A tryptophan on one of the target's helices offered a binder a broad aromatic face, near a stretch of strand whose backbone was available for hydrogen bonding. The target was the N-terminal part of a MaoC-like dehydratase domain-containing protein from Cellvibrionales, and the starting design was a helical minibinder of 63 residues. All structures here were computed, and the effects on binding are estimates that no experiment has tested.

Target sequence: MTQGNTKLKSSDTGDKDHWTYDRFVEGSAIGSTLKQLDYNTIDRWNVIYDSGRFLDHMPRGLAQVIIMSAYTEVVQPRPPGNLHLGQNVEVYGIPKVGDQMSCKVFCIGKQKKKGKCLVTFQVDVGLVSTSVTLFKGQLTVLWAR

Starting binder sequence: MTIKEAYKKYLEAQKKDPNSKETEEAFQEYILAYAKAFMALLDGKITEEEFEKEKGDMFDDII

The two are predicted to dock like this:
Amino acid sequence: MTQGNTKLKSSDTGDKDHWTYDRFVEGSAIGSTLKQLDYNTIDRWNVIYDSGRFLDHMPRGLAQVIIMSAYTEVVQPRPPGNLHLGQNVEVYGIPKVGDQMSCKVFCIGKQKKKGKCLVTFQVDVGLVSTSVTLFKGQLTVLWAR
Amino acid sequence: MTIKEAYKKYLEAQKKDPNSKETEEAFQEYILAYAKAFMALLDGKITEEEFEKEKGDMFDDII
């Protein structure tokens, strides 16, 4: 019997198949992941934004994508039917191609509203090499179960 | 496409099959629309008021 992926197991505190609303603890760290910017991502952005001006530094708009990607990598598995309700990002610094980013995900709020379960997450993204904060985001998700 | 237009496509895809490739692609388009609008704000092409209108309140406006 093997435990191939220890990251997923280290995030568990009891029996479960996926993250349910009741499993989240307000104020708790959920997990982290590493991300690295590459030229392909910048090239795709330049096409989408109709711009060739980004060469080797992250376009600030991609902070929104990185926040969401970190959340989906860390908070898994998730029940089907979850709905993204919105997110905010504050940008403090811009990484360049090759930089490694530490993305730490926290549960910062839980709320029941009109019979629906809402969870708010914060994602803190920092440069691995210097620990300098690059950006922080908050996202709210309607949690299906 | 706007954030709200992309979101409507995402909701329709999810109603059909939340685990489909179509739903994943629609979600990616929604997040990219979010990122594009945010970049327009940072570039001064739209105001904060315009950006907030583009985002809307998905819980109250859609759900």
């Amino acid at each position: 019997m093997t435990q191939g992926n220890t990251k997923l197991k280290s995030s568990d505190t009891g029996d479960k198949d996926h993250w349910t609303y009741d499993r989240f603890v307000e104020g708790s760290a959920i997990g982290s992941t590493l991300k690295q910017l590459d030229y392909n991502t910048i090239d795709r952005w330049n096409v989408i934004y109709d711009s060739g001006r980004f060469l080797d530094h992250m376009p600030r708009g991609l902070a929104q994508v990185i926040i969401m990607s970190a959340y989906t990598e860390v908070v898994q598995p998730r029940p089907p039917g979850n709905l993204h309700l919105g997110q905010n990002v504050e940008v403090y610094g811009i990484p360049k191609v090759g930089d490694q980013m530490s993305c730490k995900v926290f549960c910062i709020g839980k709320q029941k509203k009109k019979g629906k379960c809402l969870v708010t997450f914060q994602v803190d993204v920092g440069l691995v090499s210097t620990s300098v904060t690059l950006f922080k985001g908050q996202l709210t998700v309607l949690w299906a179960r | 496409m706007t954030i709200k237009e992309a979101y409507k496509k995402y909701l329709e895809a999810q109603k059909k099959d939340p685990n489909s490739k179509e739903t994943e692609e629609a979600f990616q388009e929604y997040i990219l629309a979010y990122a594009k609008a945010f970049m327009a704000l940072l570039d001064g092409k739209i105001t904060e008021e315009e950006f907030e209108k583009e985002k809307g309140d998905m819980f109250d406006d859609i759900i």

The binder's second helix lay across that tryptophan, target W45, and its first helix met target N82 to H84. Each variant was made from, and compared with, the best design so far, called the parent. Edited positions always belong to the binder.

## Y34F

Y34, in helix 2, rested against target Q64, G86 and Q87 and hydrogen-bonded to the Q87 backbone. With Y34F, predicted binding was weaker, and the starting design remained the parent. No reliable pose emerged. Phenylalanine lacks the hydroxyl, so the edit probably left a bulky ring beside polar backbone without a bond to compensate.

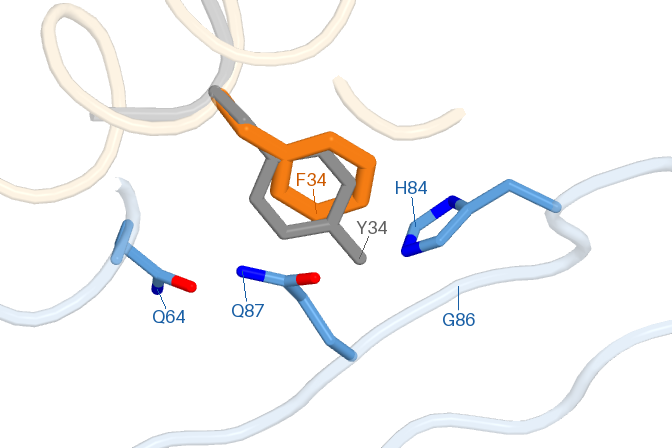
Y34F near target Q64, H84, G86 and Q87, with the old side chain gray, the new one orange and target residues blue. The close-ups each come from a single predicted structure, whose polar contacts are dashed; the description keeps to bonds found in a majority of the models.

## Y34T and F59Y

Y34T shrank the same tyrosine, while F59Y added a hydroxyl to a helix 4 ring that touched target L85, K113, K114, K116 and L118. This variant was predicted to bind far more tightly and became the parent. T34 touched only target Q64 and Y59 only L85, while helix 1 gained contacts with target G81 and H84. A smaller residue at 34 may have let the binder settle differently, though this pairing could not assign the credit.

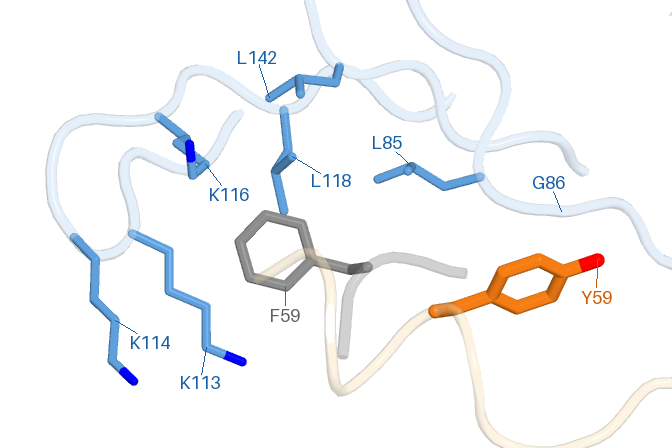
F59Y among target L85, K113, K114, K116 and L118.

## M39D

M39, in helix 2, lay against target W45, F54, R60 and G61. The calculation favored M39D, and the edit was carried forward. Aspartate still touched target W45 and G61, and added a salt bridge to R53 and a hydrogen bond to the G61 backbone. A short carboxylate apparently suited this arginine-flanked spot better than a nonpolar chain.

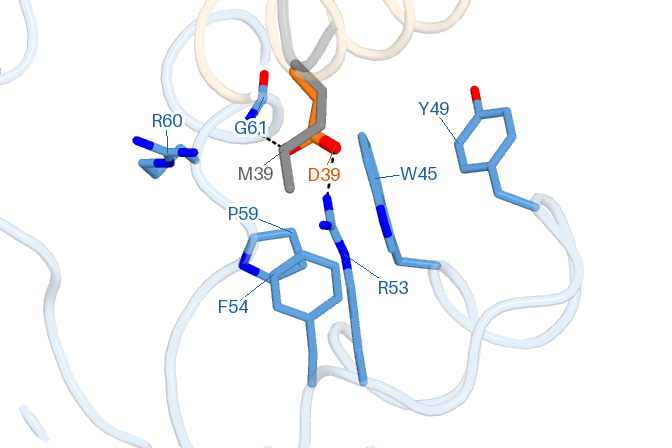
M39D with target W45, R53, F54, R60 and G61.

## F27M and A35I

Both edits fell in helix 2: F27M replaced a ring lying on target M68 and H84, and A35I enlarged a methyl group touching target W45 and G61. Predicted binding was much weaker, so neither was kept. The model found no dependable placement. Branched isoleucine may have crowded the target, or flexible methionine may have been a poor substitute for a flat ring.

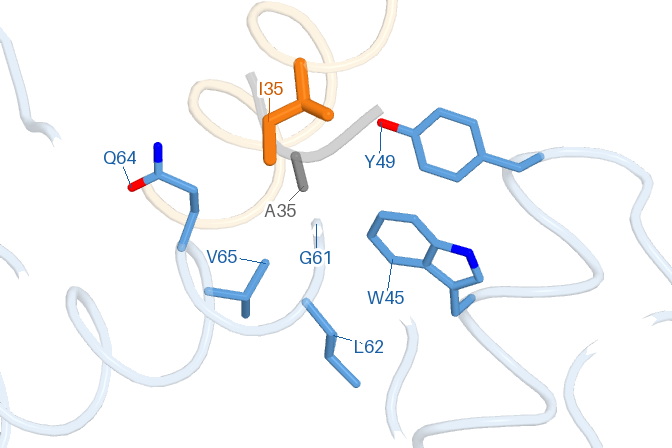
A35I beside target W45, G61, Q64 and V65.

## Q14A and D43L

Q14A trimmed a helix 1 glutamine that touched target L83 and hydrogen-bonded to the backbone of G81 and N82. D43L removed a helix 2 charge paired with target R53 and R60. The variant was predicted to bind far worse and was dropped. A14 only grazed target L83, L43 hardly reached R60, and binder D39 and L42 lost their bonds to the arginines. Losing polar anchors at both sites was the likely cost.

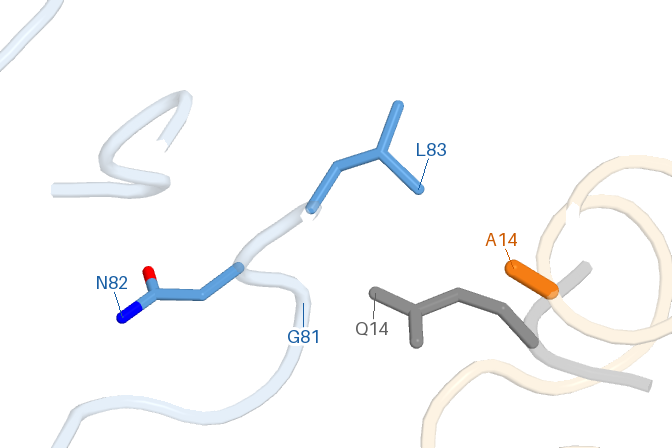
Q14A next to target G81, N82 and L83.

## N19L and D39S

N19L altered a loop residue that just brushed target P80. D39S removed the carboxylate bonded to target R53 and the G61 backbone. The calculation strongly disfavored the pair, and the parent stood. The variant had no trustworthy pose. Serine cannot form a salt bridge, which could explain the loss, but the loop edit might have contributed as well.

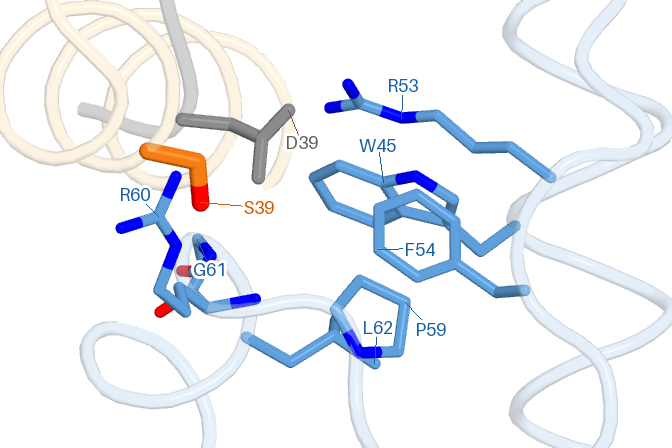
D39S overlaid on the parent's pose, near target W45, R53, R60 and G61.

## N19L and E52S

N19L, beside target P80, was next combined with E52S, at a helix 3 residue in marginal contact with target N88. Predicted binding was far weaker, and both edits were discarded. Again the pose was uncertain, and such faint contacts did not explain the result. The shared N19L was a suspect, perhaps because asparagine helped shape the binder's loop, but it was never tested alone.

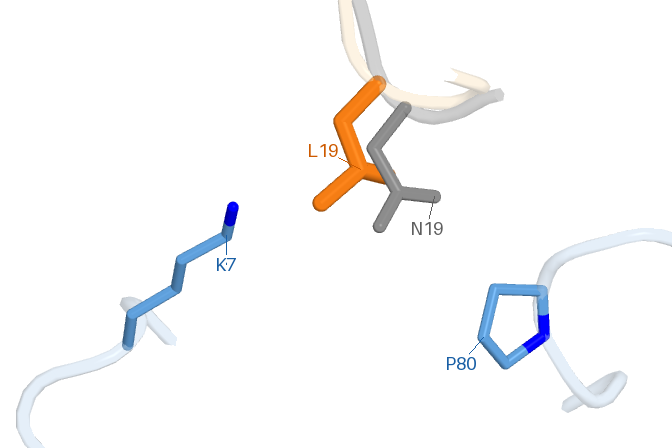
N19L overlaid on the parent's pose, with target K7 and P80.

## Y10E and Q14L

In helix 1, Y10E replaced a ring that covered target L83 and H84 and hydrogen-bonded to the H84 backbone. Q14L replaced the amide bonded to the backbone of target G81 and N82. This variant was predicted to bind much more weakly and was set aside. E10 touched only target L83, and L14 touched G81 and L83, with none of those hydrogen bonds left. Trading an aromatic face for a charge beside a leucine probably compounded that loss.

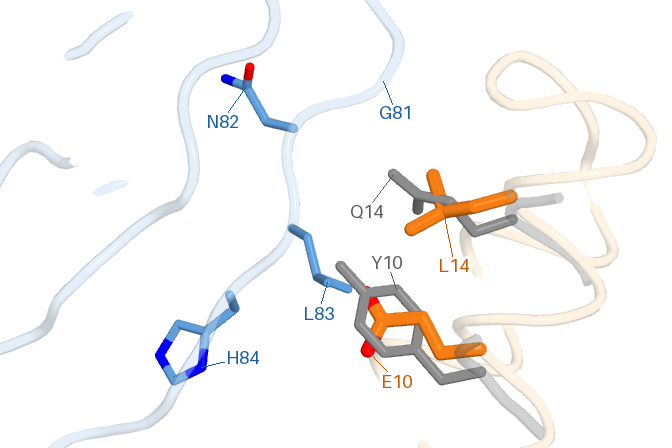
Y10E and Q14L along target G81, N82, L83 and H84.

## F27W and F38Y

F27W enlarged the ring on target M68 and H84, and F38Y added a hydroxyl to a helix 2 ring nestled against target Q64, V89 and V91. The pair was heavily disfavored by the calculation and went no further. No convincing pose was obtained. Valine side chains offer a hydroxyl no partner, and tryptophan may have been too large at 27; either could have been responsible.

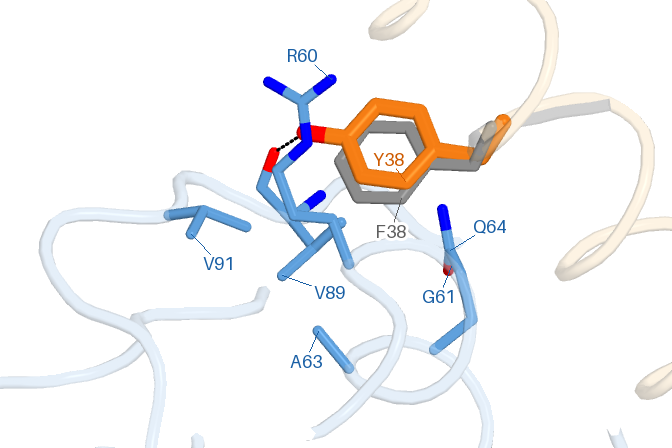
F38Y facing target Q64, V89 and V91.

## Y10Q and A35F

Y10Q removed the ring over target L83 and H84, while A35F put a ring where alanine met target W45 and G61. The variant was predicted to bind much worse, leaving the parent unchanged. Its placement was unreliable. The result echoed the earlier variants with a nonaromatic residue at 10 or a larger one at 35, without separating the two explanations.

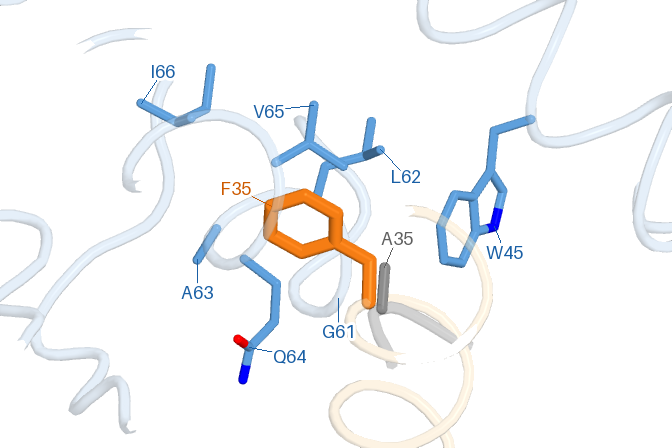
A35F overlaid on the parent's pose, among target W45, G61, L62, Q64 and V65.

## Y7F and K36F

Y7F removed the hydroxyl from a helix 1 tyrosine that hydrogen-bonded to the target H84 backbone. K36F replaced a helix 2 lysine resting on target Y49. Predicted binding was weaker, and neither edit was retained. F36 spread across target W45, I48 and Y49, but F7 merely skimmed L83 to L85. Binder Y30 gained a bond to the target strand and binder K55 lost one. The added packing seemingly did not repay the lost tyrosine bond.

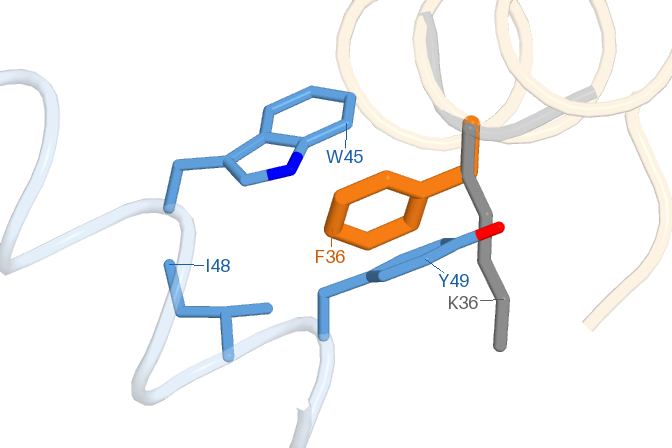
K36F against target W45, I48 and Y49.

## D39W

D39W put the largest side chain in place of the aspartate that touched target W45 and bonded to R53 and G61. It was predicted to bind far more weakly, so aspartate stayed. W39 lay against target Y49 and S51 instead, while binder T34 lost target Q64 and binder D43 lost R53. The ring probably could not fit where the carboxylate had, and disturbed its neighbors along the helix.

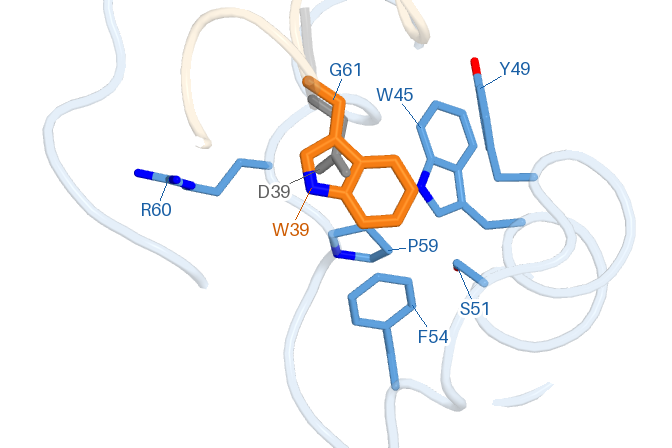
D39W with target W45, Y49, S51, R60 and G61.

## Y10W and L32W

Y10W enlarged the ring on target L83 and H84. L32W changed a helix 2 leucine whose only steady contact was a hydrogen bond from its backbone to target Y49. The variant was predicted to bind better and became the parent. W32 kept that bond and lay against target R44, W45, I48, L62 and V65. W10 still covered target L83 and H84 but lacked tyrosine's hydrogen bond, and binder L11 and Q14 loosened on L83. Filling the largely nonpolar patch around W32 was a plausible source of the gain, though neither edit was isolated.

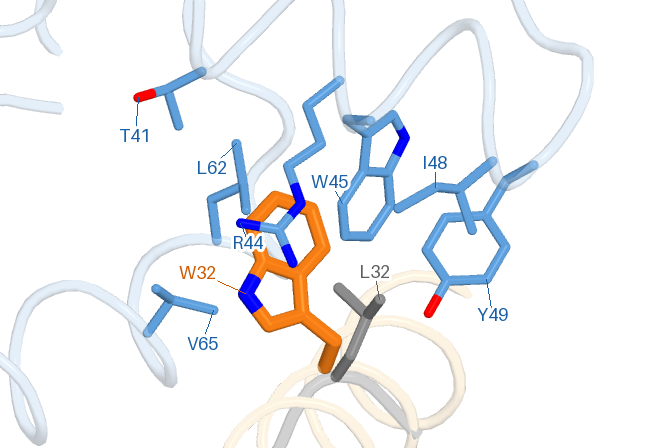
L32W among target R44, W45, I48, Y49, L62 and V65.

## Q14M and Y30W

Q14M replaced the glutamine that now touched target G81 and bonded to the N82 backbone. Y30W replaced a helix 2 tyrosine that both touched and hydrogen-bonded to target H84. Predicted binding was essentially unchanged, and the parent was kept. M14 scarcely met target N82 and L83, while W30 touched M68 and H84, and binder D39 regained a salt bridge to target R53 that the parent lacked. These gains may have offset the missing hydrogen bonds, so glutamine at 14 did not appear indispensable.

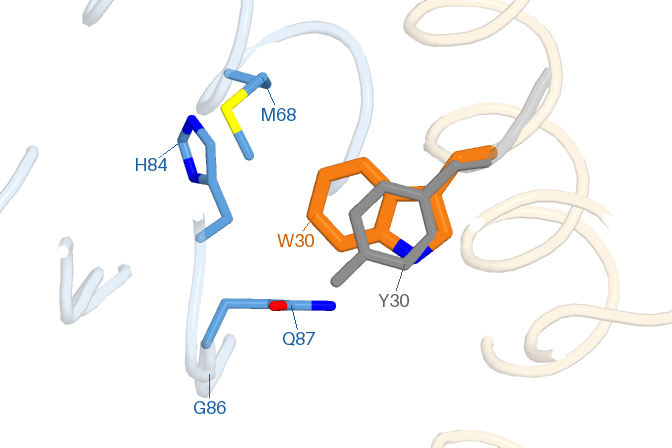
Y30W near target M68, H84, G86 and Q87.

## D43Y and I63L

D43Y removed the salt bridge to target R60. I63L reshaped the binder's last residue, which touched target L85, K113, K116 and L118 and bonded through its backbone to K114. The calculation disfavored this variant, and it was not adopted. Y43 found no stable partner, and L63 retained only target L85. Binder Y59 shifted from target K113 toward L85 and G86. Both the lost charge pair and the looser terminus probably counted.

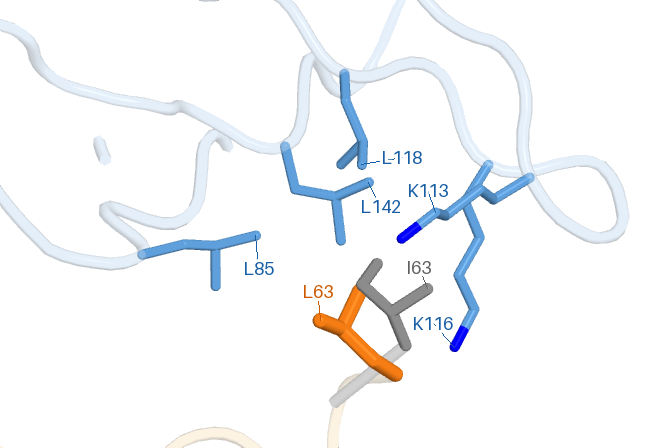
I63L beside target L85, K113, K116 and L118.

## L11V and A35I

L11V shortened a helix 1 residue only lightly touching target L83, and A35I enlarged the alanine now against target W45 and Q64. Predicted binding was much weaker, and the parent remained. No pose could be assigned with confidence. Every variant with a larger residue at 35 had fared this way, suggesting a tight space, although each carried a second edit.

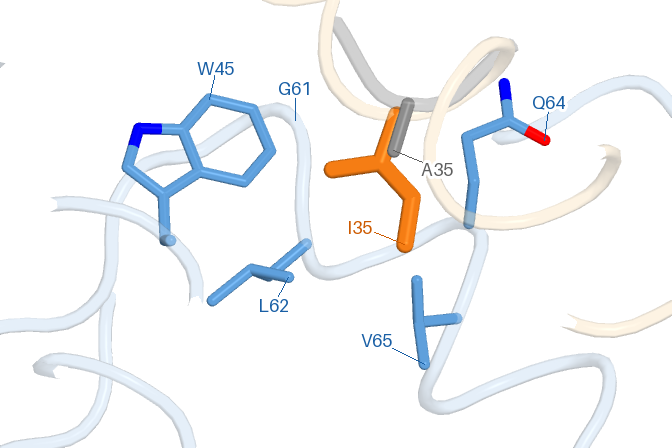
A35I overlaid on the parent's pose, near target W45, G61, Q64 and V65.

## T34Y

T34Y restored the original tyrosine where threonine touched target Q64. The variant was predicted to bind more weakly, so threonine was kept. Y34 recovered its hydrogen bond to the target Q87 backbone, but binder Q14 lost its bond to target N82, binder F27 left target H84, and binder A35 left target Q64. This single edit supported a real contribution from the earlier Y34T: a ring here seemed to cost contacts elsewhere, with its hydroxyl only partly compensating.

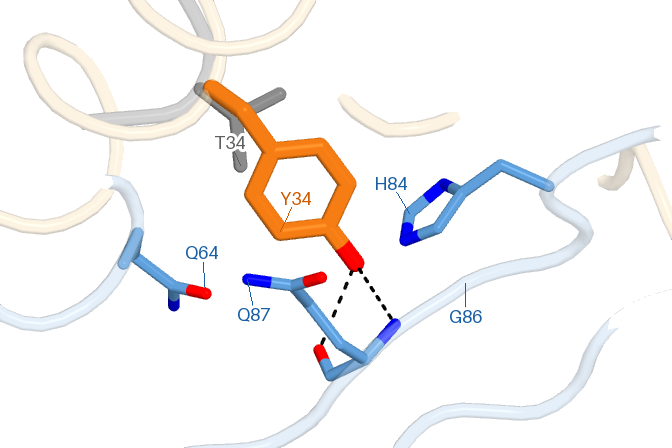
T34Y with target Q64, H84, G86 and Q87.

## What the predictions favored

The best design overall carried Y10W, L32W, Y34T, M39D and F59Y. It was predicted to bind far more tightly than the starting design, with a confidently modeled interface.

Final binder sequence: MTIKEAYKKWLEAQKKDPNSKETEEAFQEYIWATAKAFDALLDGKITEEEFEKEKGDMYDDII

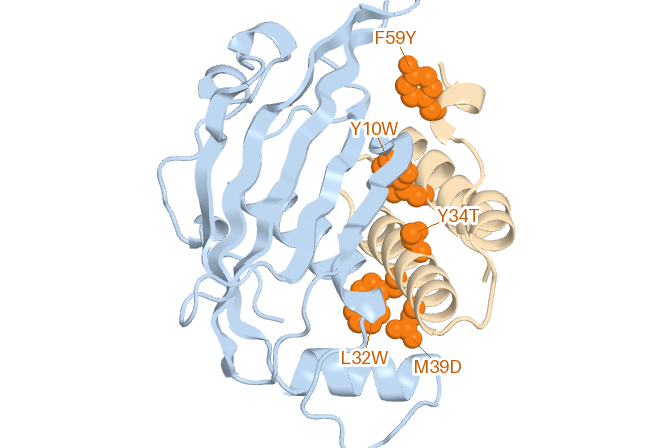
The final complex, with the target pale blue, the binder pale orange and side chains that differ from the start as orange spheres.

Along binder helix 2, the predictions favored a large aromatic at 32 for the patch around target W45 and I48, small residues at 34 and 35 near target Q64, and phenylalanines at 27 and 38 against target M68 and V89/V91. Near target R60 and G61, they favored aspartates at binder 39 and 43, for backbone hydrogen bonding and charge pairing respectively.

At the target's L83 to L85 strand, the preferred binder had an aromatic at 10, a tyrosine at 7 to bond to the backbone, and nonpolar side chains at 58, 62 and 63. Binder Q14, Y30 and Y59 added hydrogen bonds, though 14 and 30 tolerated a joint replacement.

The calculations argued against rings at binder 34, bulk at 35 or 39, nonaromatic polar residues at 10, leucine at 19 and loss of the acid at 43. Only the preferences at 34 and 39 rested on single edits; the rest were inferred from paired edits or modeled contacts.